Changes to a nanobody against a Deinococci nucleotidyltransferase

Target, a nucleotidyltransferase domain-containing protein from Deinococci (possibly one domain of it): MFNLERASEQAREHRVKRLELFGSAARGTPNPGDYDFLVEFEPLPPLEHGRMYLGLLDALEKLCDAKVDLLERTAIQNPYFLSAIEADRKVLYAA

Starting nanobody: QVQLVESGGGSVQAGGSLRLSCAASGNISSIKWMGWFRQAPGKEREGVAALITKYGITYYADSVKGRFTVSLDNAKNTVYLQMNSLKPEDTALYYCAANRTAGLFTLYLPGFIDYWGQGTQVTVSA

Folding the sequences together gives this model.
Amino acid sequence: MFNLERASEQAREHRVKRLELFGSAARGTPNPGDYDFLVEFEPLPPLEHGRMYLGLLDALEKLCDAKVDLLERTAIQNPYFLSAIEADRKVLYAA
Amino acid sequence: QVQLVESGGGSVQAGGSLRLSCAASGNISSIKWMGWFRQAPGKEREGVAALITKYGITYYADSVKGRFTVSLDNAKNTVYLQMNSLKPEDTALYYCAANRTAGLFTLYLPGFIDYWGQGTQVTVSA
Repeated sequence: MFNLERASEQAREHRVKRLELFGSAARGTPNPGDYDFLVEFEPLPPLEHGRMYLGLLDALEKLCDAKVDLLERTAIQNPYFLSAIEADRKVLYAA
Repeated sequence: QVQLVESGGGSVQAGGSLRLSCAASGNISSIKWMGWFRQAPGKEREGVAALITKYGITYYADSVKGRFTVSLDNAKNTVYLQMNSLKPEDTALYYCAANRTAGLFTLYLPGFIDYWGQGTQVTVSA
């Protein structure tokens, strides 16, 4: 079962500024086949950013016991995508 | 494993256009990200454009934004790079790349890319 407190702990450990859940899991779908997260990291050097991304992904997949799509907020250039998920988004962590 | 095969490279005059294709085969259900890198002689491989396959989210390097368009044909598992208004500085070996994560940071860190194509040459004459 997904644990919001443990997800927040993982975000803190991986230098996350903001972590949000969206998609079917955020809408409360029972036993979702995958989990969708939107992440923004603290400003980090490129290699450190990559390490934090991969470490967080691994931690979230273990926590969810499921496939995870981890999208980076700062890389999204399409405002229509952000608008489309607005109603679903749940903030799990904000520094 | 995933195989990536590029095509569509060639020579063109400045201001011209080319369309690159990259067909993916193998365990393609594991791919969350497809994109393009390029490498000019004596330079490091740099990210050009990418697409997150599930959501169709696109990203472009500043140097190509407005001139290049990345797109995906899901039925053919093929990603395209439409290159317009080509400049001599676009001359490079262009590589298709794919990742099992949705992390676009890999455009800055090619060492984190899971799968590479063989490359296709693009040459733009002044």

The site spans an acidic stretch of the target (D34, D36, D69, E72), the neighbouring F22, L71 and F81, a helical surface from P46 to L57, and residues T74 to Q77. Numbering runs sequentially along each chain, without an antibody scheme. All structures here are predicted, and every binding outcome is computed from them, not measured. Each step changes the template, the best design so far, and is compared with it.

Step 1 makes Y55F and T58H in CDR2. Y55 lies against target F22, D36, L71 and F81 and hydrogen-bonds to D36, while T58 grazes Q77. The ranking holds level, and the template stays. F55 gives up the hydrogen bond but keeps the packing and adds D69; H58 remains peripheral. The ring seems to matter more than its hydroxyl.

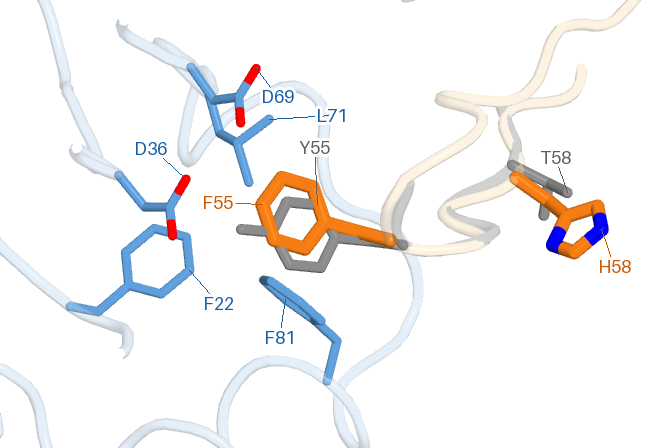
Y55F and T58H with target F22, D36, D69, L71 and F81, showing old side chains in gray, new ones in orange and target residues in blue. Dashes in these pictures mark polar contacts in a single prediction; a bond that most other predictions lack is treated as absent in the text.

Step 2 tries Y59F in CDR2, where the tyrosine rests on target Q77. Predicted binding is about the same, so Y59 stays. F59 has no lasting contact, and binder F105 loses target L54. Neither contact appears essential.

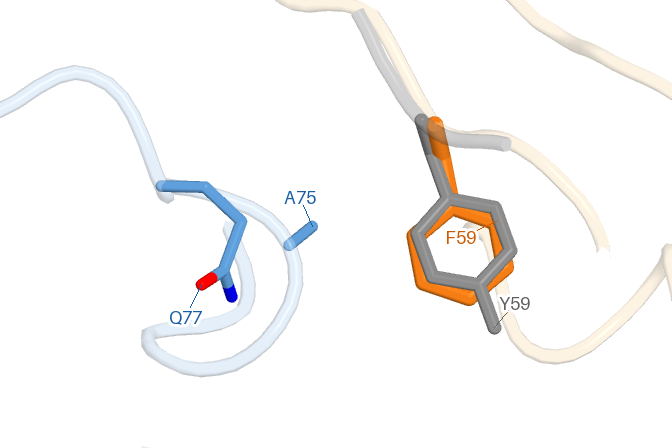
Y59F with target A75 and Q77.

Step 3 pairs K54E in CDR2 with L109Y in CDR3. The lysine forms salt bridges with target D34, D36 and D69, and L109 touches P46. The pair is predicted to weaken binding and is dropped. Y109 still meets P46, but E54 puts a negative charge among the aspartates. Repulsion in place of attraction is the likely cause, though neither change is tested alone.

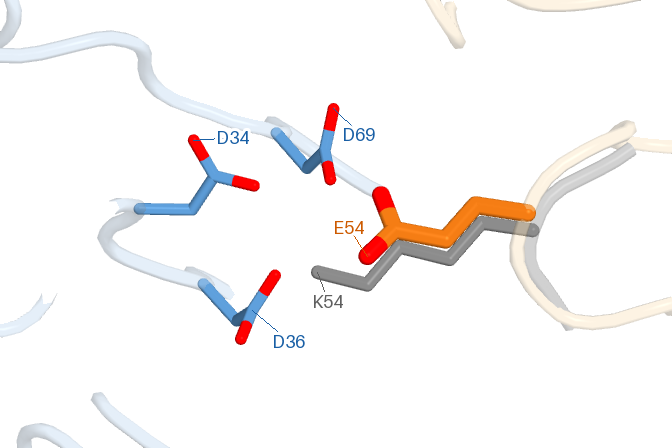
K54E with target D34, D36 and D69.

Step 4 combines Y55F with L104I in CDR3. Y55 has its ring against target F22, L71 and F81 and its hydrogen bond to D36; L104 touches A75 and bonds to E72 through its backbone. This design ranks higher and becomes the template. I104 keeps the leucine's contacts, while F55 lies on F22, D36, D69 and F81. Binder I57 moves from target I76 to L71, which binder I52 and F55 no longer touch, and Y59 gains A75. Since Y55F brought no gain alongside T58H, the isoleucine is the likelier contributor.

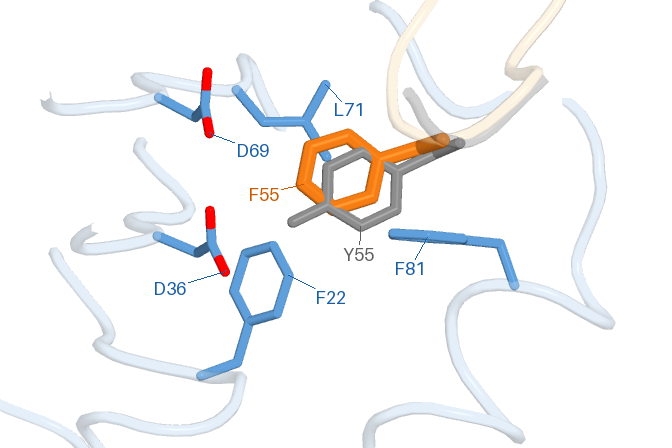
Y55F with target F22, D36, D69, L71 and F81.

Step 5 makes A102L in CDR3, where the alanine's backbone hydrogen-bonds to target Y53. The ranking hardly moves, and the change is set aside. L102 reaches D69 and L71, but the Y53 bond goes, as does the bond from binder K32 to the backbone of target V68. New packing may simply offset lost hydrogen bonds.

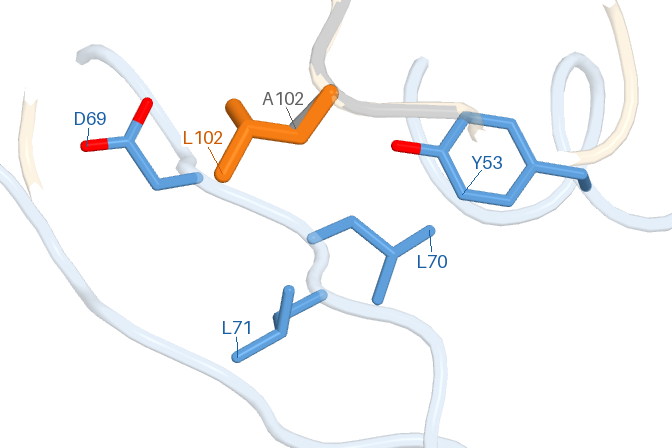
A102L with target Y53, D69, L70 and L71.

Step 6 introduces G111S at a CDR3 position with no persistent target contact. Predicted binding is unchanged, and the glycine stays. The serine also makes no contact, so the loop appears to tolerate a small side chain here.

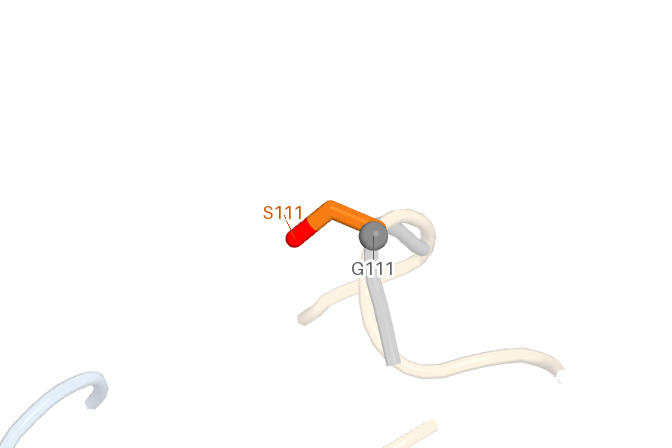
G111S, with no target residue near enough to draw.

Step 7 makes I104L, a return to the starting residue. I104 touches target A75 and holds the backbone bond to E72. The reversal ranks lower, so I104 stays. Leucine makes the same contacts, but binder I52 and F55 return to L71, binder I57 returns to I76, and Y59 loses A75. This isolates position 104 as a source of the gain in step 4. Isoleucine branches close to the backbone, which may shape the loop and seat the nanobody better.

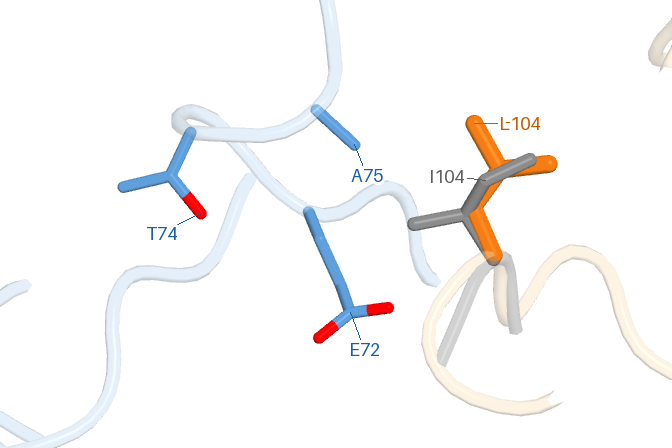
I104L with target E72, T74 and A75.

Step 8 joins T101F and A102L in CDR3. T101 rests on target L57, and A102 has its backbone bond to Y53. The design ranks level with the template and is not kept. F101 contacts target L54 instead, and L102 again gains D69 and L71 at the cost of the bonds to Y53 and V68. The larger side chains seem only to trade contacts.

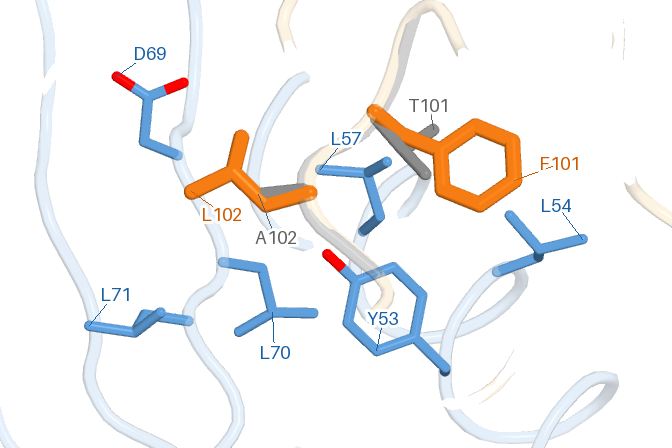
A102L and T101F with target Y53, L54, L57, D69, L70 and L71.

Step 9 tries T53I in the binder's CDR2, at a residue with no stable target contact. The change is predicted to strengthen binding and enters the template. I53 makes no contact either, so the interface does not explain the gain. It may help position the adjacent K54 and F55.

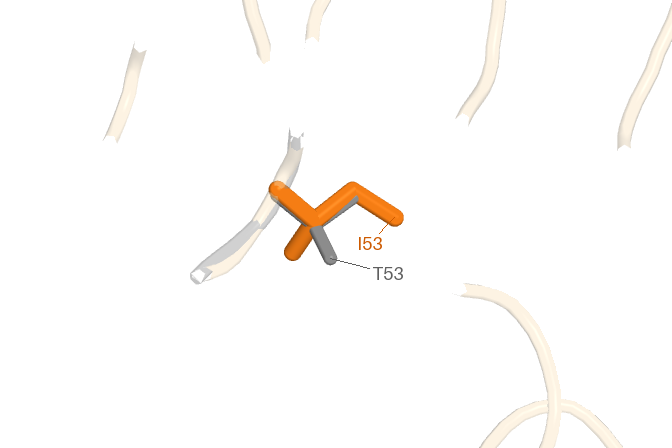
T53I, with no target residue near enough to draw.

Step 10 makes W33L in CDR1 together with A102L. W33 has no lasting target contact, and A102 bonds to target Y53 through its backbone. The result ranks higher, and both changes are carried forward. L33 stays off the target, L102 spreads over D69, L70 and L71, and binder L109 gains L47; the bonds from position 102 to Y53 and from K32 to V68 go. A102L alone was neutral on an earlier template, so the gain may come from W33L or the combination, perhaps because a smaller residue at 33 lets CDR3 settle differently.

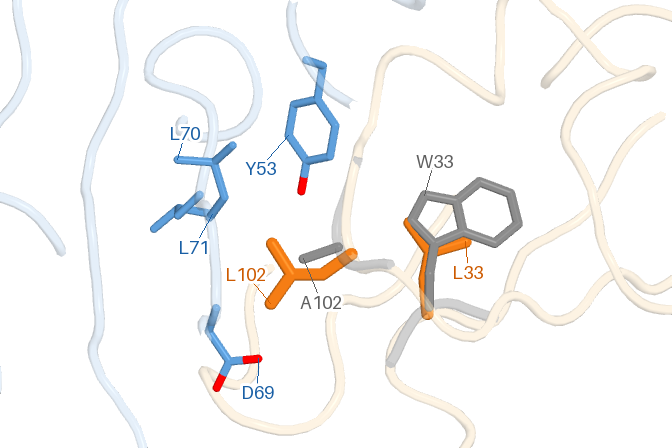
A102L and W33L with target Y53, D69, L70 and L71.

Step 11 makes T58Q, where the threonine only brushes target A75 and Q77. There is no real shift in rank, and T58 stays. Glutamine brushes the same residues, probably too lightly to matter.

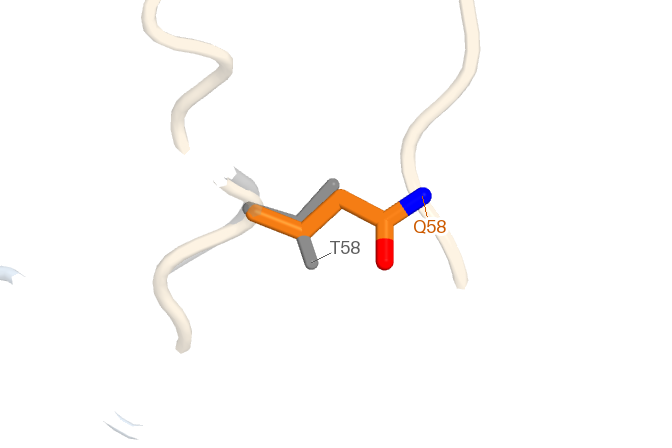
T58Q, with no target residue near enough to draw.

Step 12 pairs I104E with L109W. I104 lies against target E72 and A75, with its backbone bond to E72, and L109 covers P46 and L47. Binding is predicted to weaken sharply, and the template stays. E104 keeps the backbone bond and adds a hydrogen bond to T74, but brings its charge close to E72. Binder F105 loses both its packing and its backbone bond with E72, and W109 loses L47. Repulsion probably unsettles the loop, though the tryptophan may share the blame.

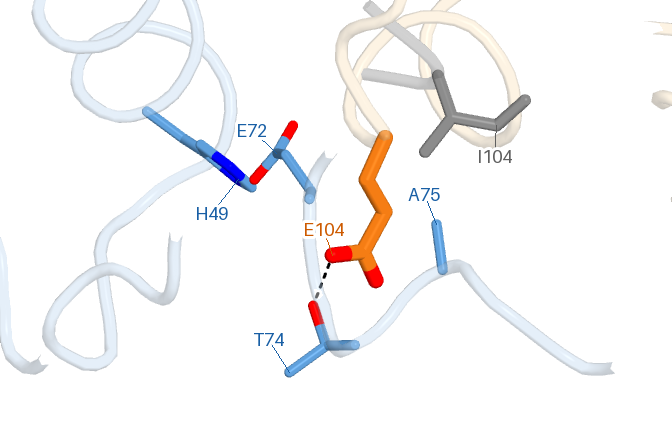
I104E with target H49, E72, T74 and A75.

Step 13 combines T58W with F105Y in CDR3. T58 skims target A75 and Q77; F105 sits among target H49, G50, Y53, L54 and E72, with a backbone bond to E72. The pair ranks lower and is discarded. W58 remains marginal, now also grazing N78, while Y105 keeps the bond but loses target L54. That contact went without penalty in step 2, so an awkwardly placed hydroxyl or the tryptophan's bulk may matter more.

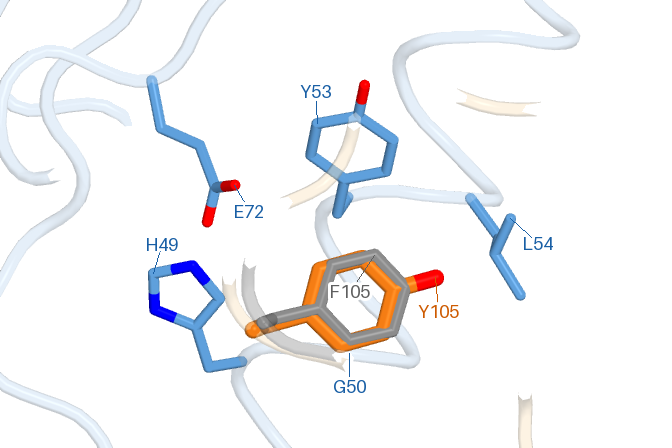
F105Y with target H49, G50, Y53, L54 and E72.

Step 14 tries L102N, replacing a leucine that lies over target D69, L70 and L71. Predicted binding holds steady, and L102 stays. N102 hydrogen-bonds to D69 and restores the backbone bond to target Y53, and binder K32 regains V68. Polar bonds and nonpolar packing seem to serve about equally here.

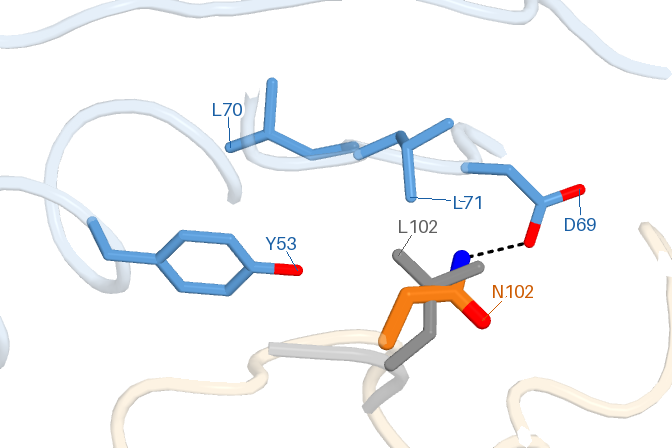
L102N with target Y53, D69, L70 and L71.

Step 15 makes L102I and F105I. L102 covers target D69 to L71, and F105 sits between the helix and E72. The design ranks about the same, leaving the template in place. I102 matches the leucine's contacts, while I105 swaps target L54 for P46 and keeps the backbone bond to E72. An aromatic ring appears unnecessary at 105, at least in this pairing.

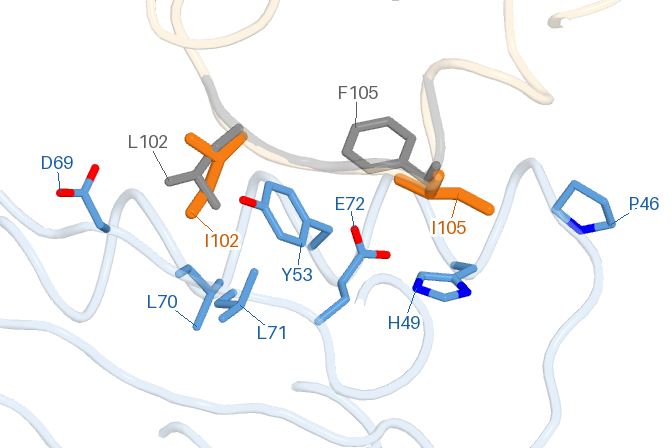
F105I and L102I with target P46, H49, Y53, D69, L70, L71 and E72.

Step 16 joins I104L and T106G in CDR3. I104 contacts target E72 and A75 and bonds to E72, while T106 has no regular target contact. This design ranks far lower and is dropped. L104 touches only A75, F105 slips off H49 and E72, and both lose their backbone bonds to E72. Leucine kept its bond in step 7, so the flexible glycine may be loosening the loop further.

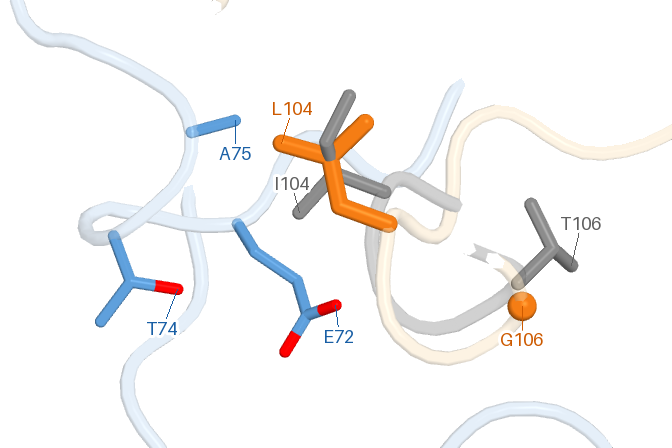
I104L and T106G with target E72, T74 and A75.

Step 17 makes L102V and L109N. L102 rests on target D69, L70 and L71, and L109 on P46 and L47. The predicted effect on binding is negligible, and neither change is kept. V102 no longer reaches L71, and N109 loses L47 but hydrogen-bonds to the backbone of P46, which may compensate.

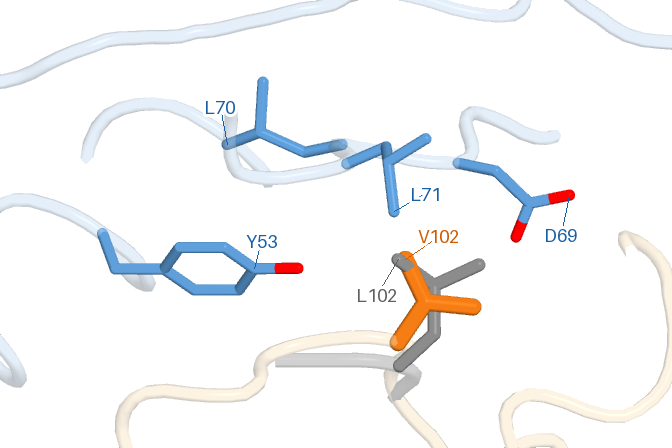
L102V with target Y53, D69, L70 and L71.

The best design is the template from step 10, carrying W33L, T53I, Y55F, A102L and L104I. It ranks far higher than the start, and its interface is predicted with confidence.

Final nanobody: QVQLVESGGGSVQAGGSLRLSCAASGNISSIKLMGWFRQAPGKEREGVAALIIKFGITYYADSVKGRFTVSLDNAKNTVYLQMNSLKPEDTALYYCAANRTLGIFTLYLPGFIDYWGQGTQVTVSA

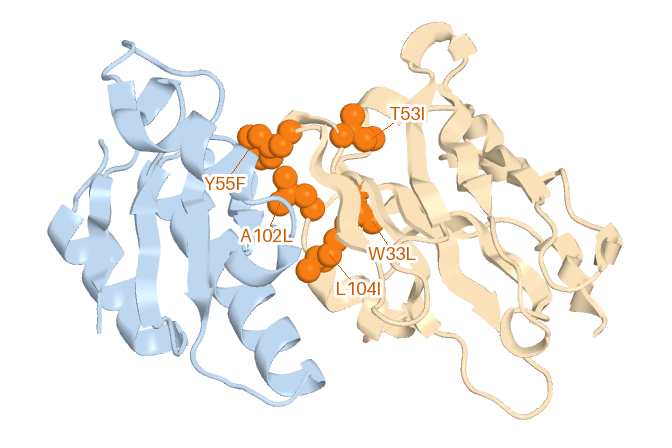
The final complex, with the target in pale blue, the binder in pale orange and side chains that differ from the start as orange spheres.

Against this target, the predictions favor positive charge facing the aspartates: binder K54 meets D34, D36 and D69, and K32 also meets D69. They favor a CDR3 whose backbone at 104 and 105 bonds to target E72, with isoleucine preferred to leucine at 104 and a nonpolar side chain, phenylalanine or isoleucine, at 105 against the helix. Both of the largest drops coincide with losing the bond from 105 to E72.

Around that core, the favored design has an aromatic ring at binder 55 against target F22 and F81, with no need for a hydroxyl, and L109 and F112 on the nonpolar surface of target P46, L47 and L54. Binder position 102 accepts either aliphatic packing or asparagine's hydrogen bonds. Residues away from the target also count, with I53 favored and possibly L33.

The predictions argue against acidic side chains at binder 54 or 104, and more tentatively against glycine at 106 or tyrosine at 105. Each of these was tried only alongside another change.